Biochemist: The target is a DUF937 domain-containing protein from Solitalea, or possibly one domain of it.

Target sequence: MFEPIVNAIKGEFAEKAQSVLGLESAQIEPTLKCVSGSLVDTIKKQVFGGKLDDVIGLLTGANTADASNPLMGALSSGLIESFTSRMSMDDAQAQKITDFTVPFAIEKIVEKFKESGNTADLDGFASFIGIDKNILKSVSGGLGGFFGNMFG

Starting minibinder, 67 residues: LSKKEKIAIVIIIAFLIQFAFAFGDADDYEYFFDENGDKKLSKDGIRKVSIKEAFKILAEMEKEEKN

Backbone model:
Amino acid sequence: MFEPIVNAIKGEFAEKAQSVLGLESAQIEPTLKCVSGSLVDTIKKQVFGGKLDDVIGLLTGANTADASNPLMGALSSGLIESFTSRMSMDDAQAQKITDFTVPFAIEKIVEKFKESGNTADLDGFASFIGIDKNILKSVSGGLGGFFGNMFG
Amino acid sequence: LSKKEKIAIVIIIAFLIQFAFAFGDADDYEYFFDENGDKKLSKDGIRKVSIKEAFKILAEMEKEEKN
């Protein structure tokens, strides 16, 4: 369920906004919107860039989400770019917010995934987010019975 | 990309889209709108939309590679 993950991120952001992140209350929602957009964009680029297994491992907790994981660096760079270009943040503020946000967001996703009791693989991740065979069949019904046939 | 990889990509991107919906960042995604112009979204509808959009993104990326 996505709402517990997102609510945890939003709640922590609101708690830390003034004391750690230097954010005014009015900045919190635009910043979170930028976070979600950047995470989406960066992870998308990683999976299309050949890092699919690494992304699955990161999001399921099979891989460690620390500075040694190159995906954490990619997520941080993408978020900094979004903050500086979309919100006109200076580099120092963008770095501070990113250093807090990226590890926290991944940790919450992994935490909620592990609480679900699903296996730390793609099938378990699909079940965790509520994507089952019925939904995939319903959407891919016009796609020939396997949903990988999108290029014809 | 193999069939297995394409399925994995769709699942990951559908996760990201649903994640964005939860933040209220669904501006770039199609909605189902009723006769009154209200968004017609249920949890099941959001999952279906996210999968549709993920397939569309995958197809766009593969089309760009061919060009």
């Amino acid at each position: 369920m996505f709402e517990p993950i997102v609510n945890a991120i939003k709640g922590e952001f609101a708690e830390k906004a003034q004391s750690v992140l230097g954010l005014e209350s009015a900045q919190i929602e635009p910043t979170l919107k930028c976070v979600s957009g950047s995470l989406v964009d960066t992870i998308k680029k990683q999976v299309f860039g050949g890092k699919l297994d690494d992304v699955i491992g990161l999001l399921t907790g099979a891989n460690t989400a620390d500075a040694s994981n190159p995906l954490m660096g990619a997520l941080s760079s993408g978020l900094i770019e979004s903050f500086t270009s979309r919100m006109s943040m200076d580099d120092a503020q963008a770095q501070k917010i990113t250093d807090f946000t990226v590890p926290f967001a991944i940790e919450k996703i992994v935490e909620k995934f592990k609480e679900s009791g699903n296996t730390a693989d793609l099938d378990g991740f699909a079940s965790f987010i509520g994507i089952d065979k019925n939904i995939l069949k319903s959407v891919s019904g016009g796609l020939g019975g396997f949903f990988g046939n999108m290029f014809g | 990309l193999s069939k297995k990889e394409k399925i994995a990509i769709v699942i990951i991107i559908a996760f990201l889209i649903q994640f964005a919906f939860a933040f209220g960042d669904a501006d770039d995604y199609e909605y189902f709108f009723d006769e009154n112009g209200d968004k017609k979204l249920s949890k099941d509808g959001i999952r279906k939309v996210s999968i549709k959009e993920a397939f569309k993104i995958l197809a766009e990326m593969e089309k760009e590679e061919k060009n």

How does this binder sit?

Structural biologist: It uses two helices joined by a loop. The first lays I12, F15, L16, F19 and F23 along a largely hydrophobic surface, with F15 nestled among target F2, L59, I109, F125 and I129. The second rests I51 and F55 against the target's stretch from I131 to L143. These structures and all the binding changes are computed from predicted interfaces, not measured.

Biochemist: Call the best design so far the template, and let each candidate add mutations to it. What does F23M+I57F do?

Structural biologist: It ranks better and becomes the template. Binder M23 keeps the phenylalanine's contacts with target V6, I9, L32 and S36, giving up only K10. Binder F57 still lies against target K44 and F48 and now reaches V47. A flexible side chain may suit one site and a broader one the other, but their contributions cannot be separated.

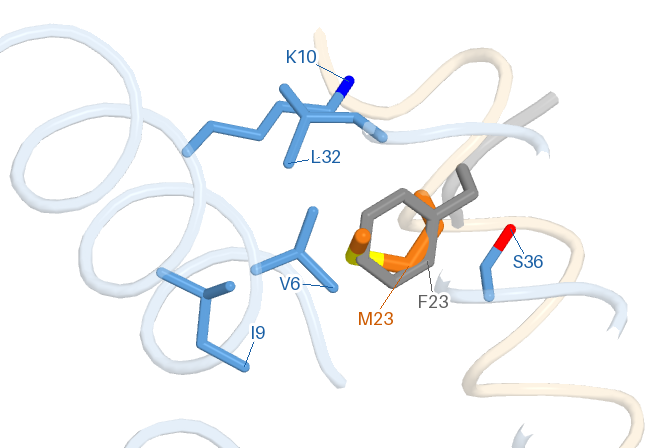
F23M beside target V6, I9, K10, L32 and S36, with the old side chain gray, the new one orange and target residues blue. In every panel, a dashed line is a polar contact in that particular model; some don't hold up in repeat predictions, and the text doesn't count them.

Biochemist: How about E5R+D25N+D44E?

Structural biologist: Predicted binding is stronger, so all three carry forward. Binder R5 stays against target L52 and adds a salt bridge to D53, which glutamate would tend to repel. In the loop, D25 has no stable partner, whereas N25 hydrogen-bonds to target S36 and the backbone of K33. Binder position 44 makes no lasting contact either way.

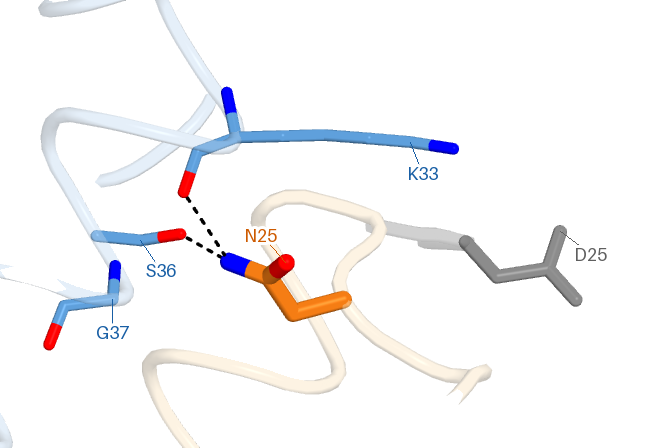
D25N near target K33, S36 and G37, with the old binder laid onto the new pose.

Biochemist: And V10L+Q18Y?

Structural biologist: That ranks far worse. Binder position 10 only grazes the target before and after, and Y18 meets target F2 as glutamine does. These local contacts don't explain the drop, though elsewhere the first helix loses touch with target L59, M150 and F151.

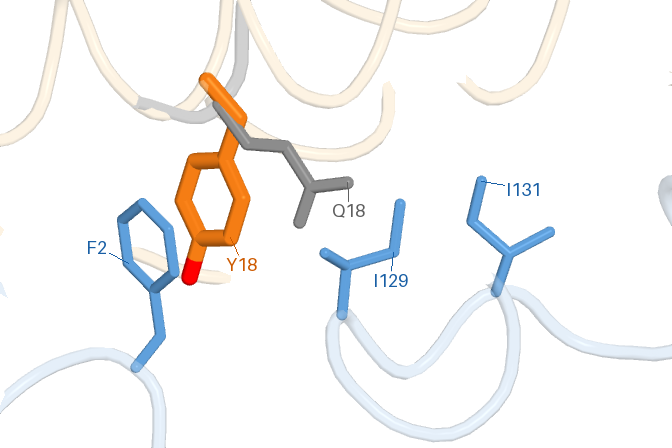
Q18Y with target F2, I129 and I131.

Biochemist: What happens with R5L+K6N+Q18V?

Structural biologist: The calculation strongly disfavors it. In the template, these binder residues touch target L52, M150 and F2 respectively, and R5 pairs with target D53. Leucine cannot form that salt bridge, but the candidate has no reliable predicted placement, so its new contacts are unknown.

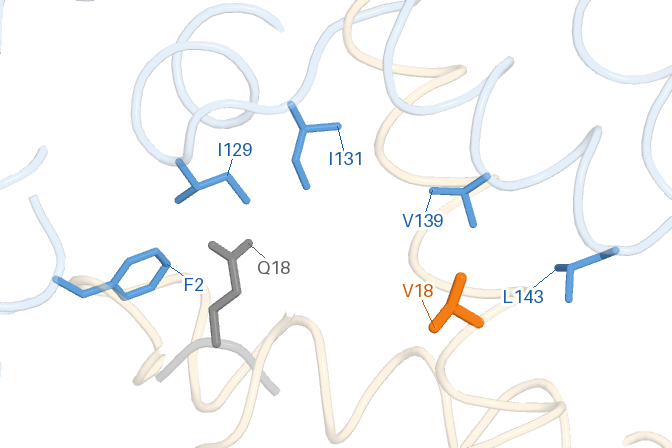
Q18V laid onto the earlier design's pose, with target F2, I129, I131, V139 and L143.

Biochemist: How does K6Y+F55I fare?

Structural biologist: It is expected to reduce affinity. Binder F55 spans target V139, S140, L143, F147, M150 and F151, while the smaller isoleucine retains only V139 and L143. Binder position 6 switches from target M150 to F147. Thinner coverage of this hydrophobic patch is a plausible cause.

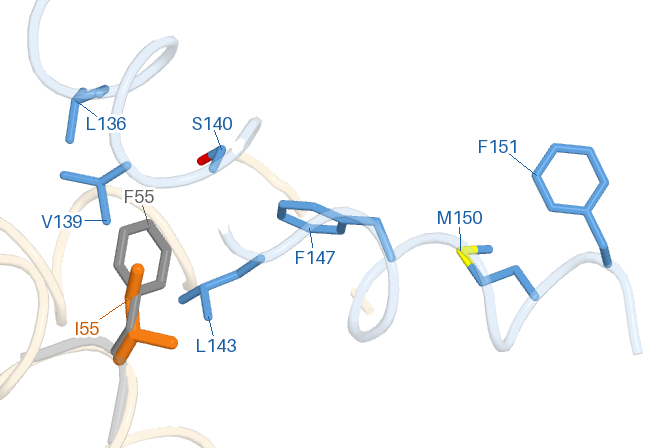
F55I with target V139, S140, L143, F147, M150 and F151.

Biochemist: What about F21V+A22Y+A26D?

Structural biologist: It ranks far better and is the new template. Binder A22 touches target V6, whereas the larger Y22 lies against F2 and E3. In the loop, A26 has no regular partner, but D26 forms a salt bridge with target K33. Binder position 21 has no persistent contact in either form. The added ring and charge pair are likely contributors, though neither is isolated.

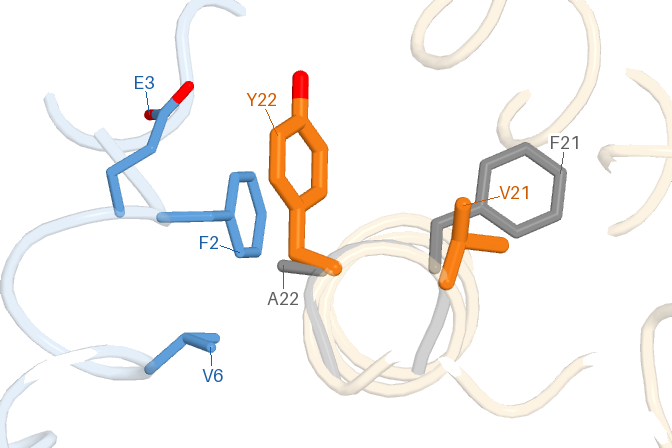
A22Y and F21V with target F2, E3 and V6.

Biochemist: Where does I11L+K40P+I51L land?

Structural biologist: Predicted binding is much weaker. Binder I51 covers target I131, I135, L136 and V139, but L51 holds only I131. Binder L11 leaves target L122 for I129, I131 and L136, keeping A126. Leucine branches farther from the backbone than isoleucine, so equal size need not mean equal fit. Binder position 40 stays off the interface, though proline could alter the loop.

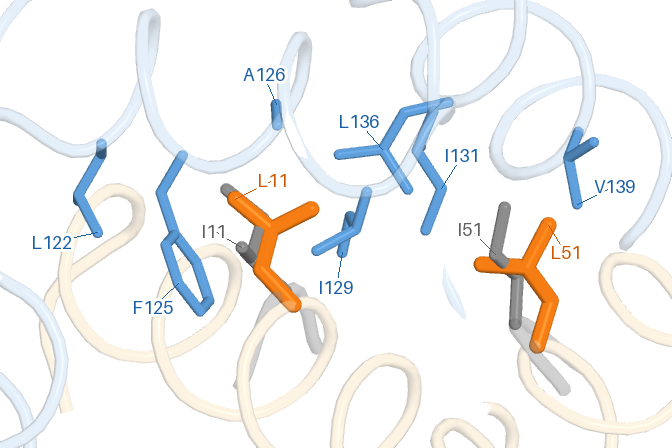
I11L and I51L among target L122, A126, I129, I131, L136 and V139.

Biochemist: And I11L+R47L+K48I?

Structural biologist: This also ranks far worse. Binder L11 again shifts from target L122 toward I129 and I131. Binder L47 keeps target I135 but loses the arginine's contacts with G130 and I131, while binder I48 keeps target V139 and loses I135. Arginine and lysine can pack through their long carbon chains, and shorter hydrophobic replacements may lack the reach.

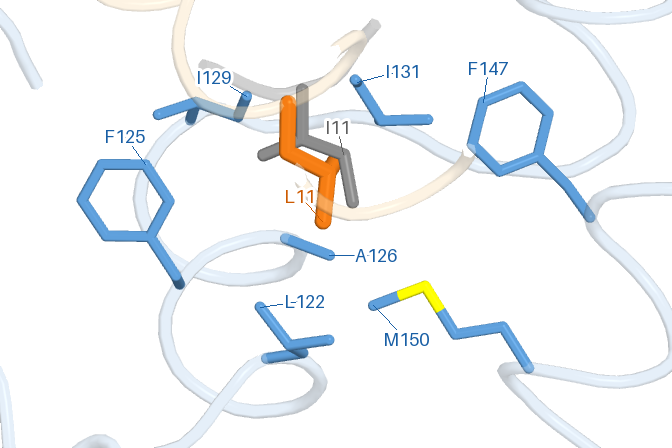
I11L with target L122, F125, A126, I129 and I131.

Biochemist: What does D28A+R47L+I51L give?

Structural biologist: It is predicted to destabilize the complex. Alanine removes binder D28's salt bridge to target R86, and binder L47 and L51 merely brush the target surface around I131 and I135, where the originals sit snugly. Both the lost charge pair and the looser packing could matter.

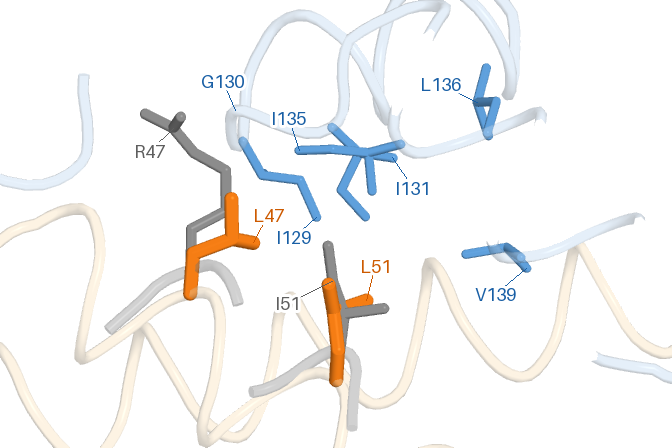
I51L and R47L with target G130, I131, I135, L136 and V139.

Biochemist: How about R5K+I51L+F55M?

Structural biologist: It is heavily disfavored by the calculation. Binder K5 keeps target L52 but misses the D53 salt bridge despite its positive charge. Binder L51 again holds only target I131, and M55 reaches just target V139 and F146, abandoning most of the patch under the phenylalanine ring.

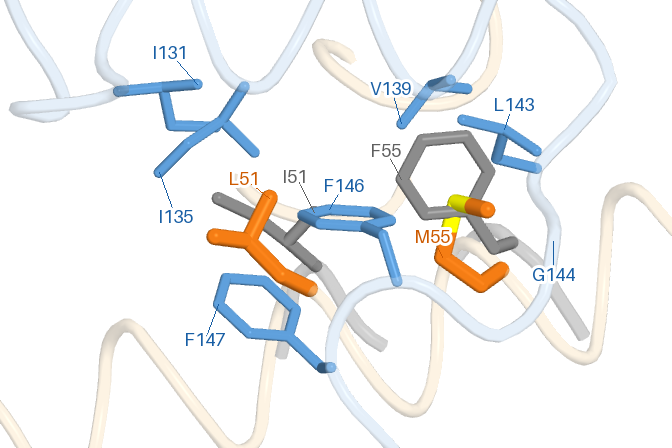
F55M and I51L with target I131, I135, V139, L143, F146 and F147.

Biochemist: And R5K+K43E+K48I?

Structural biologist: Predicted binding is weaker. Lysine again fails to pair with target D53, suggesting that arginine's reach or geometry matters. Reversing binder K43's charge removes its salt bridge with target E3, and binder I48 only skims target I135 and V139, against which K48 rests.

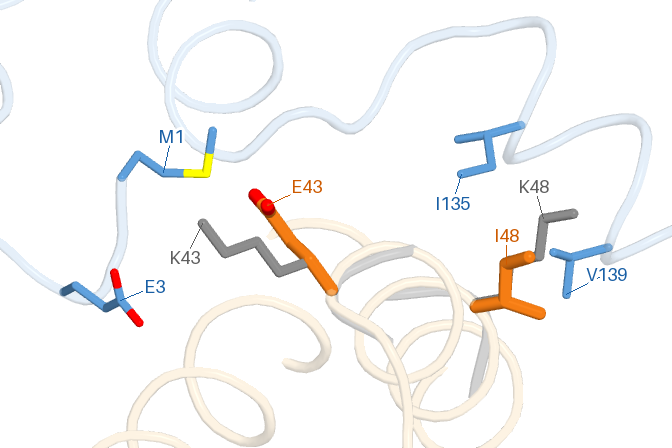
K48I and K43E with target M1, E3, I135 and V139.

Biochemist: What comes of F15M+Y29M+F55L?

Structural biologist: Expected affinity falls sharply. Binder M15 keeps most of the ring's neighbors but loses target L59. Binder L55 is left with a glancing contact at target V139 in place of broad packing. Position 29 gives up only light contact with target V40 and K44, so the two lost phenylalanines are the likelier causes.

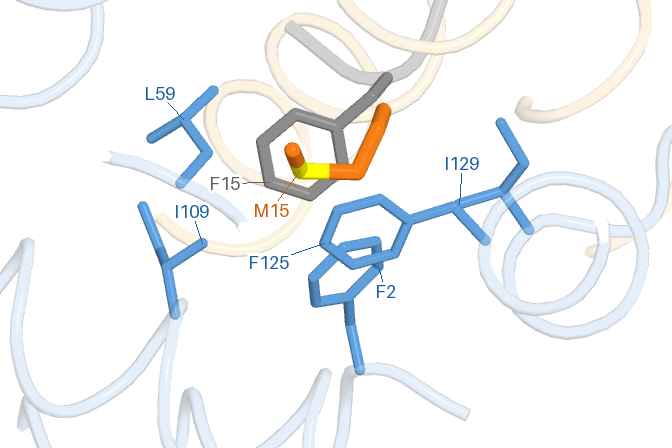
F15M among target F2, L59, I109, F125 and I129.

Biochemist: How does F15A+Q18V+K52F do?

Structural biologist: It ranks far below the template. Alanine would leave binder F15's pocket largely empty, and the other mutations replace residues touching target F2 and L143. The predicted arrangement is too uncertain to say what contacts take their place.

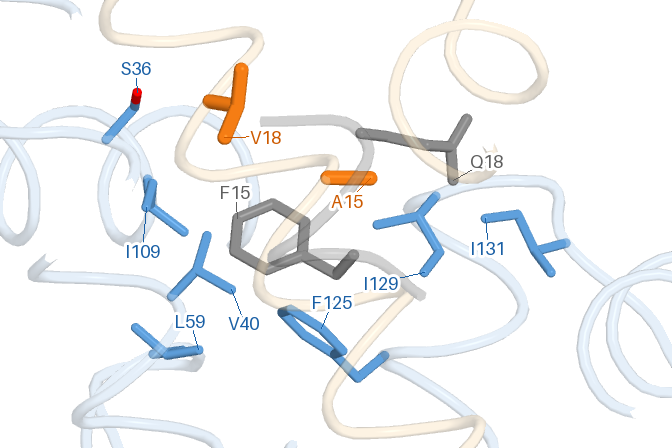
F15A and Q18V with target L59, I109, F125, I129 and I131.

Biochemist: What about I7W+D26S+E64V?

Structural biologist: That is predicted to destabilize the complex greatly. Binder I7 touches target F151, but the bulky tryptophan sits against I131 and L136 instead. Neutral S26 loses the salt bridge to target K33, while V64 retains the glutamate's contact with target F48. The first two changes seem the more disruptive.

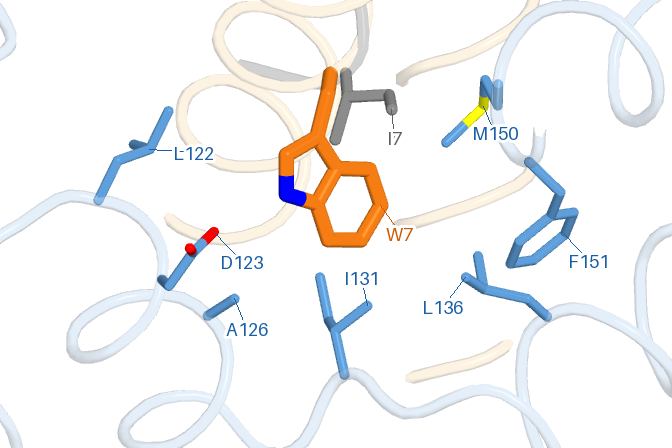
I7W with target L122, A126, I131, L136, M150 and F151.

Biochemist: And R5K+F15M+K52W?

Structural biologist: Modelled binding is far weaker. Binder K5 and M15 repeat their losses of target D53 and L59. Binder K52 rests on target L143, whereas W52 scarcely reaches F146, so the larger side chain brings no extra packing of its own.

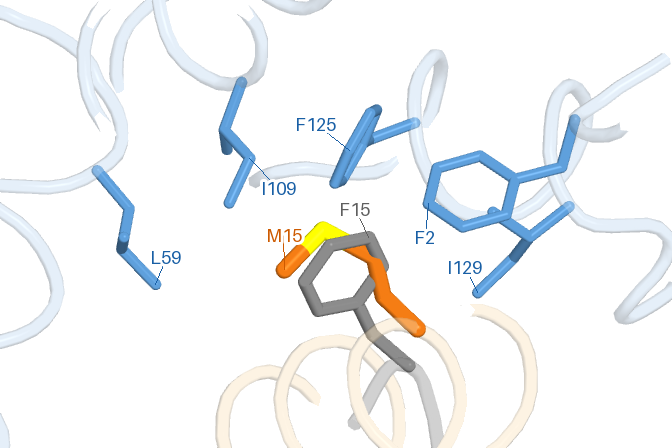
F15M beside target F2, L59, I109, F125 and I129.

Biochemist: What happens with K3E+Y29F+E60N?

Structural biologist: The calculation disfavors it by a wide margin. Binder E3 loses the lysine's contact with target M150, and binder K6 and I7 let go of target M150 and F151. Positions 29 and 60 remain marginal, near target V40 and F48. Release of the target's tail may explain the result, though the contacts don't show why the effect is so large.

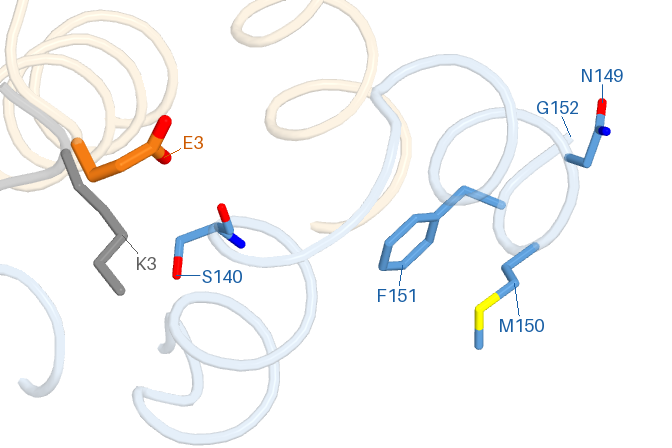
K3E with target S140, N149, M150, F151 and G152.

Biochemist: Where does F15M+F55V+E64K rank?

Structural biologist: Far worse than the template. Binder M15 again misses target L59, and the small valine at 55 only grazes target L143. Binder position 64 still meets target F48 with its charge reversed, which points toward lost aromatic packing as the trouble.

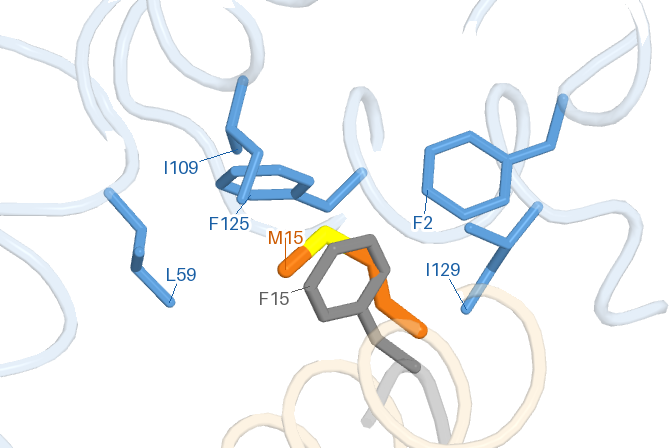
F15M with target F2, L59, I109, F125 and I129.

Biochemist: How about R47K+L58A+E60R?

Structural biologist: It is expected to lower affinity. Binder K47 hydrogen-bonds to the backbone of target G130 but loses I131. Trimming binder L58 to alanine removes its packing against target F147 and M150, and position 60 stays at the fringe of target F48. The new hydrogen bond apparently doesn't offset the losses.

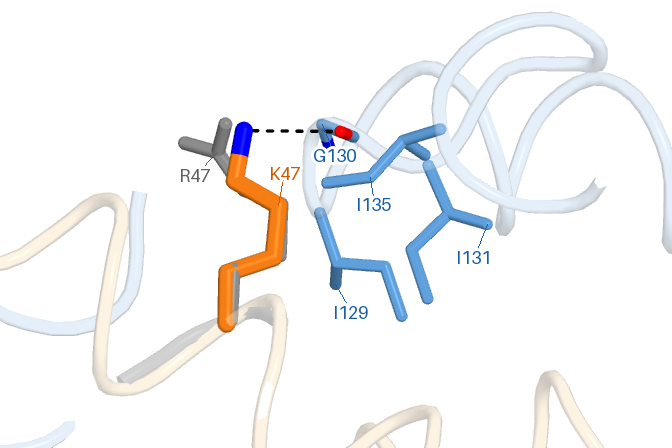
R47K with target I129, G130, I131 and I135.

Biochemist: And I11A+L16M+K52T?

Structural biologist: It ranks worse. Binder A11 loses target L122 and settles near F125, A126, I129 and I131. Binder M16 adds target L39 to V40 and I43, and T52 keeps target L143. Elsewhere, binder I12 and F15 lose target L59, as in both I11L candidates. Since alanine and leucine share that pattern, isoleucine's shape may help seat the helix.

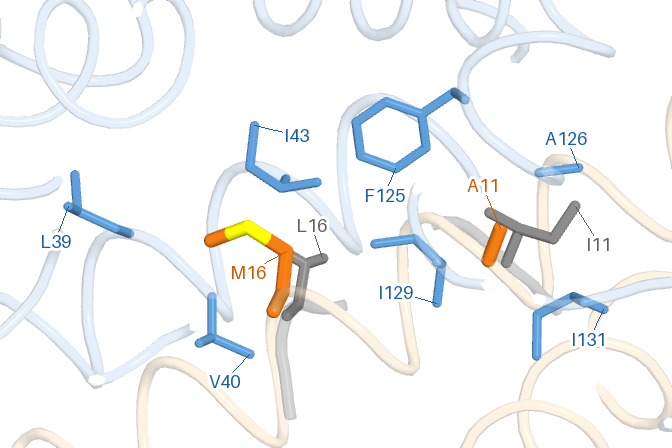
I11A and L16M with target L39, V40, I43, F125, A126, I129 and I131.

Biochemist: Which design is best overall?

Structural biologist: The one carrying E5R+F21V+A22Y+F23M+D25N+A26D+D44E+I57F. It ranks far better than the start, and its interface is predicted with confidence.

Its sequence: LSKKRKIAIVIIIAFLIQFAVYMGNDDDYEYFFDENGDKKLSKEGIRKVSIKEAFKFLAEMEKEEKN

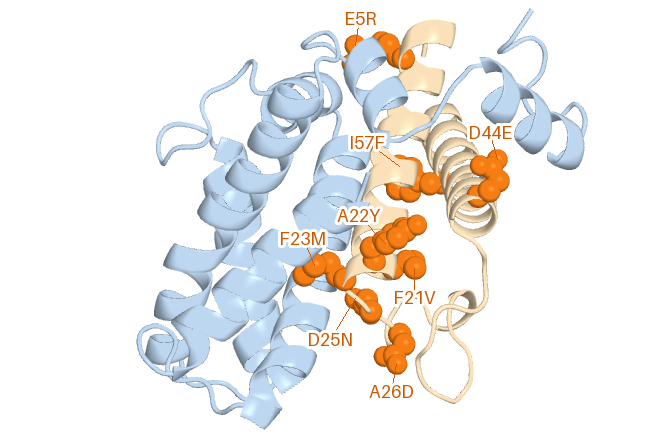
The whole final complex, with the target pale blue, the binder pale orange and side chains that differ from the start as orange spheres.

Biochemist: So what does this target want from a binder?

Structural biologist: The predictions favor a closely fitted hydrophobic core with polar partners around it, although the mutations come in groups, so each position's preference is an inference. Two binder phenylalanines appear central: F15 in the pocket containing target L59, I109 and F125, and F55 across the target's stretch from L136 to F151. Isoleucines at binder positions 7, 11 and 51 support them, along with I12, L16, F19 and L58. The favored designs also put aromatic rings at binder positions 22 and 57, beside target F2 and F48, and methionine at 23.

Around that core, the calculation favors binder R5, D26, D28 and K43 opposite target D53, K33, R86 and E3 respectively, with binder N25 supplying hydrogen bonds. It also favors keeping long, positively charged side chains at binder positions 3, 6, 47, 48 and 52, where they lie along hydrophobic target residues.

The changes to avoid, by these predictions, are shrinking the central phenylalanines, breaking the salt bridges and loosening the hold on target M150 and F151. Every candidate replacing binder Q18 also ranks far worse, for unclear reasons. Even isoleucine to leucine and arginine to lysine appear only in disfavored candidates, suggesting that shape and reach matter here alongside hydrophobicity and charge.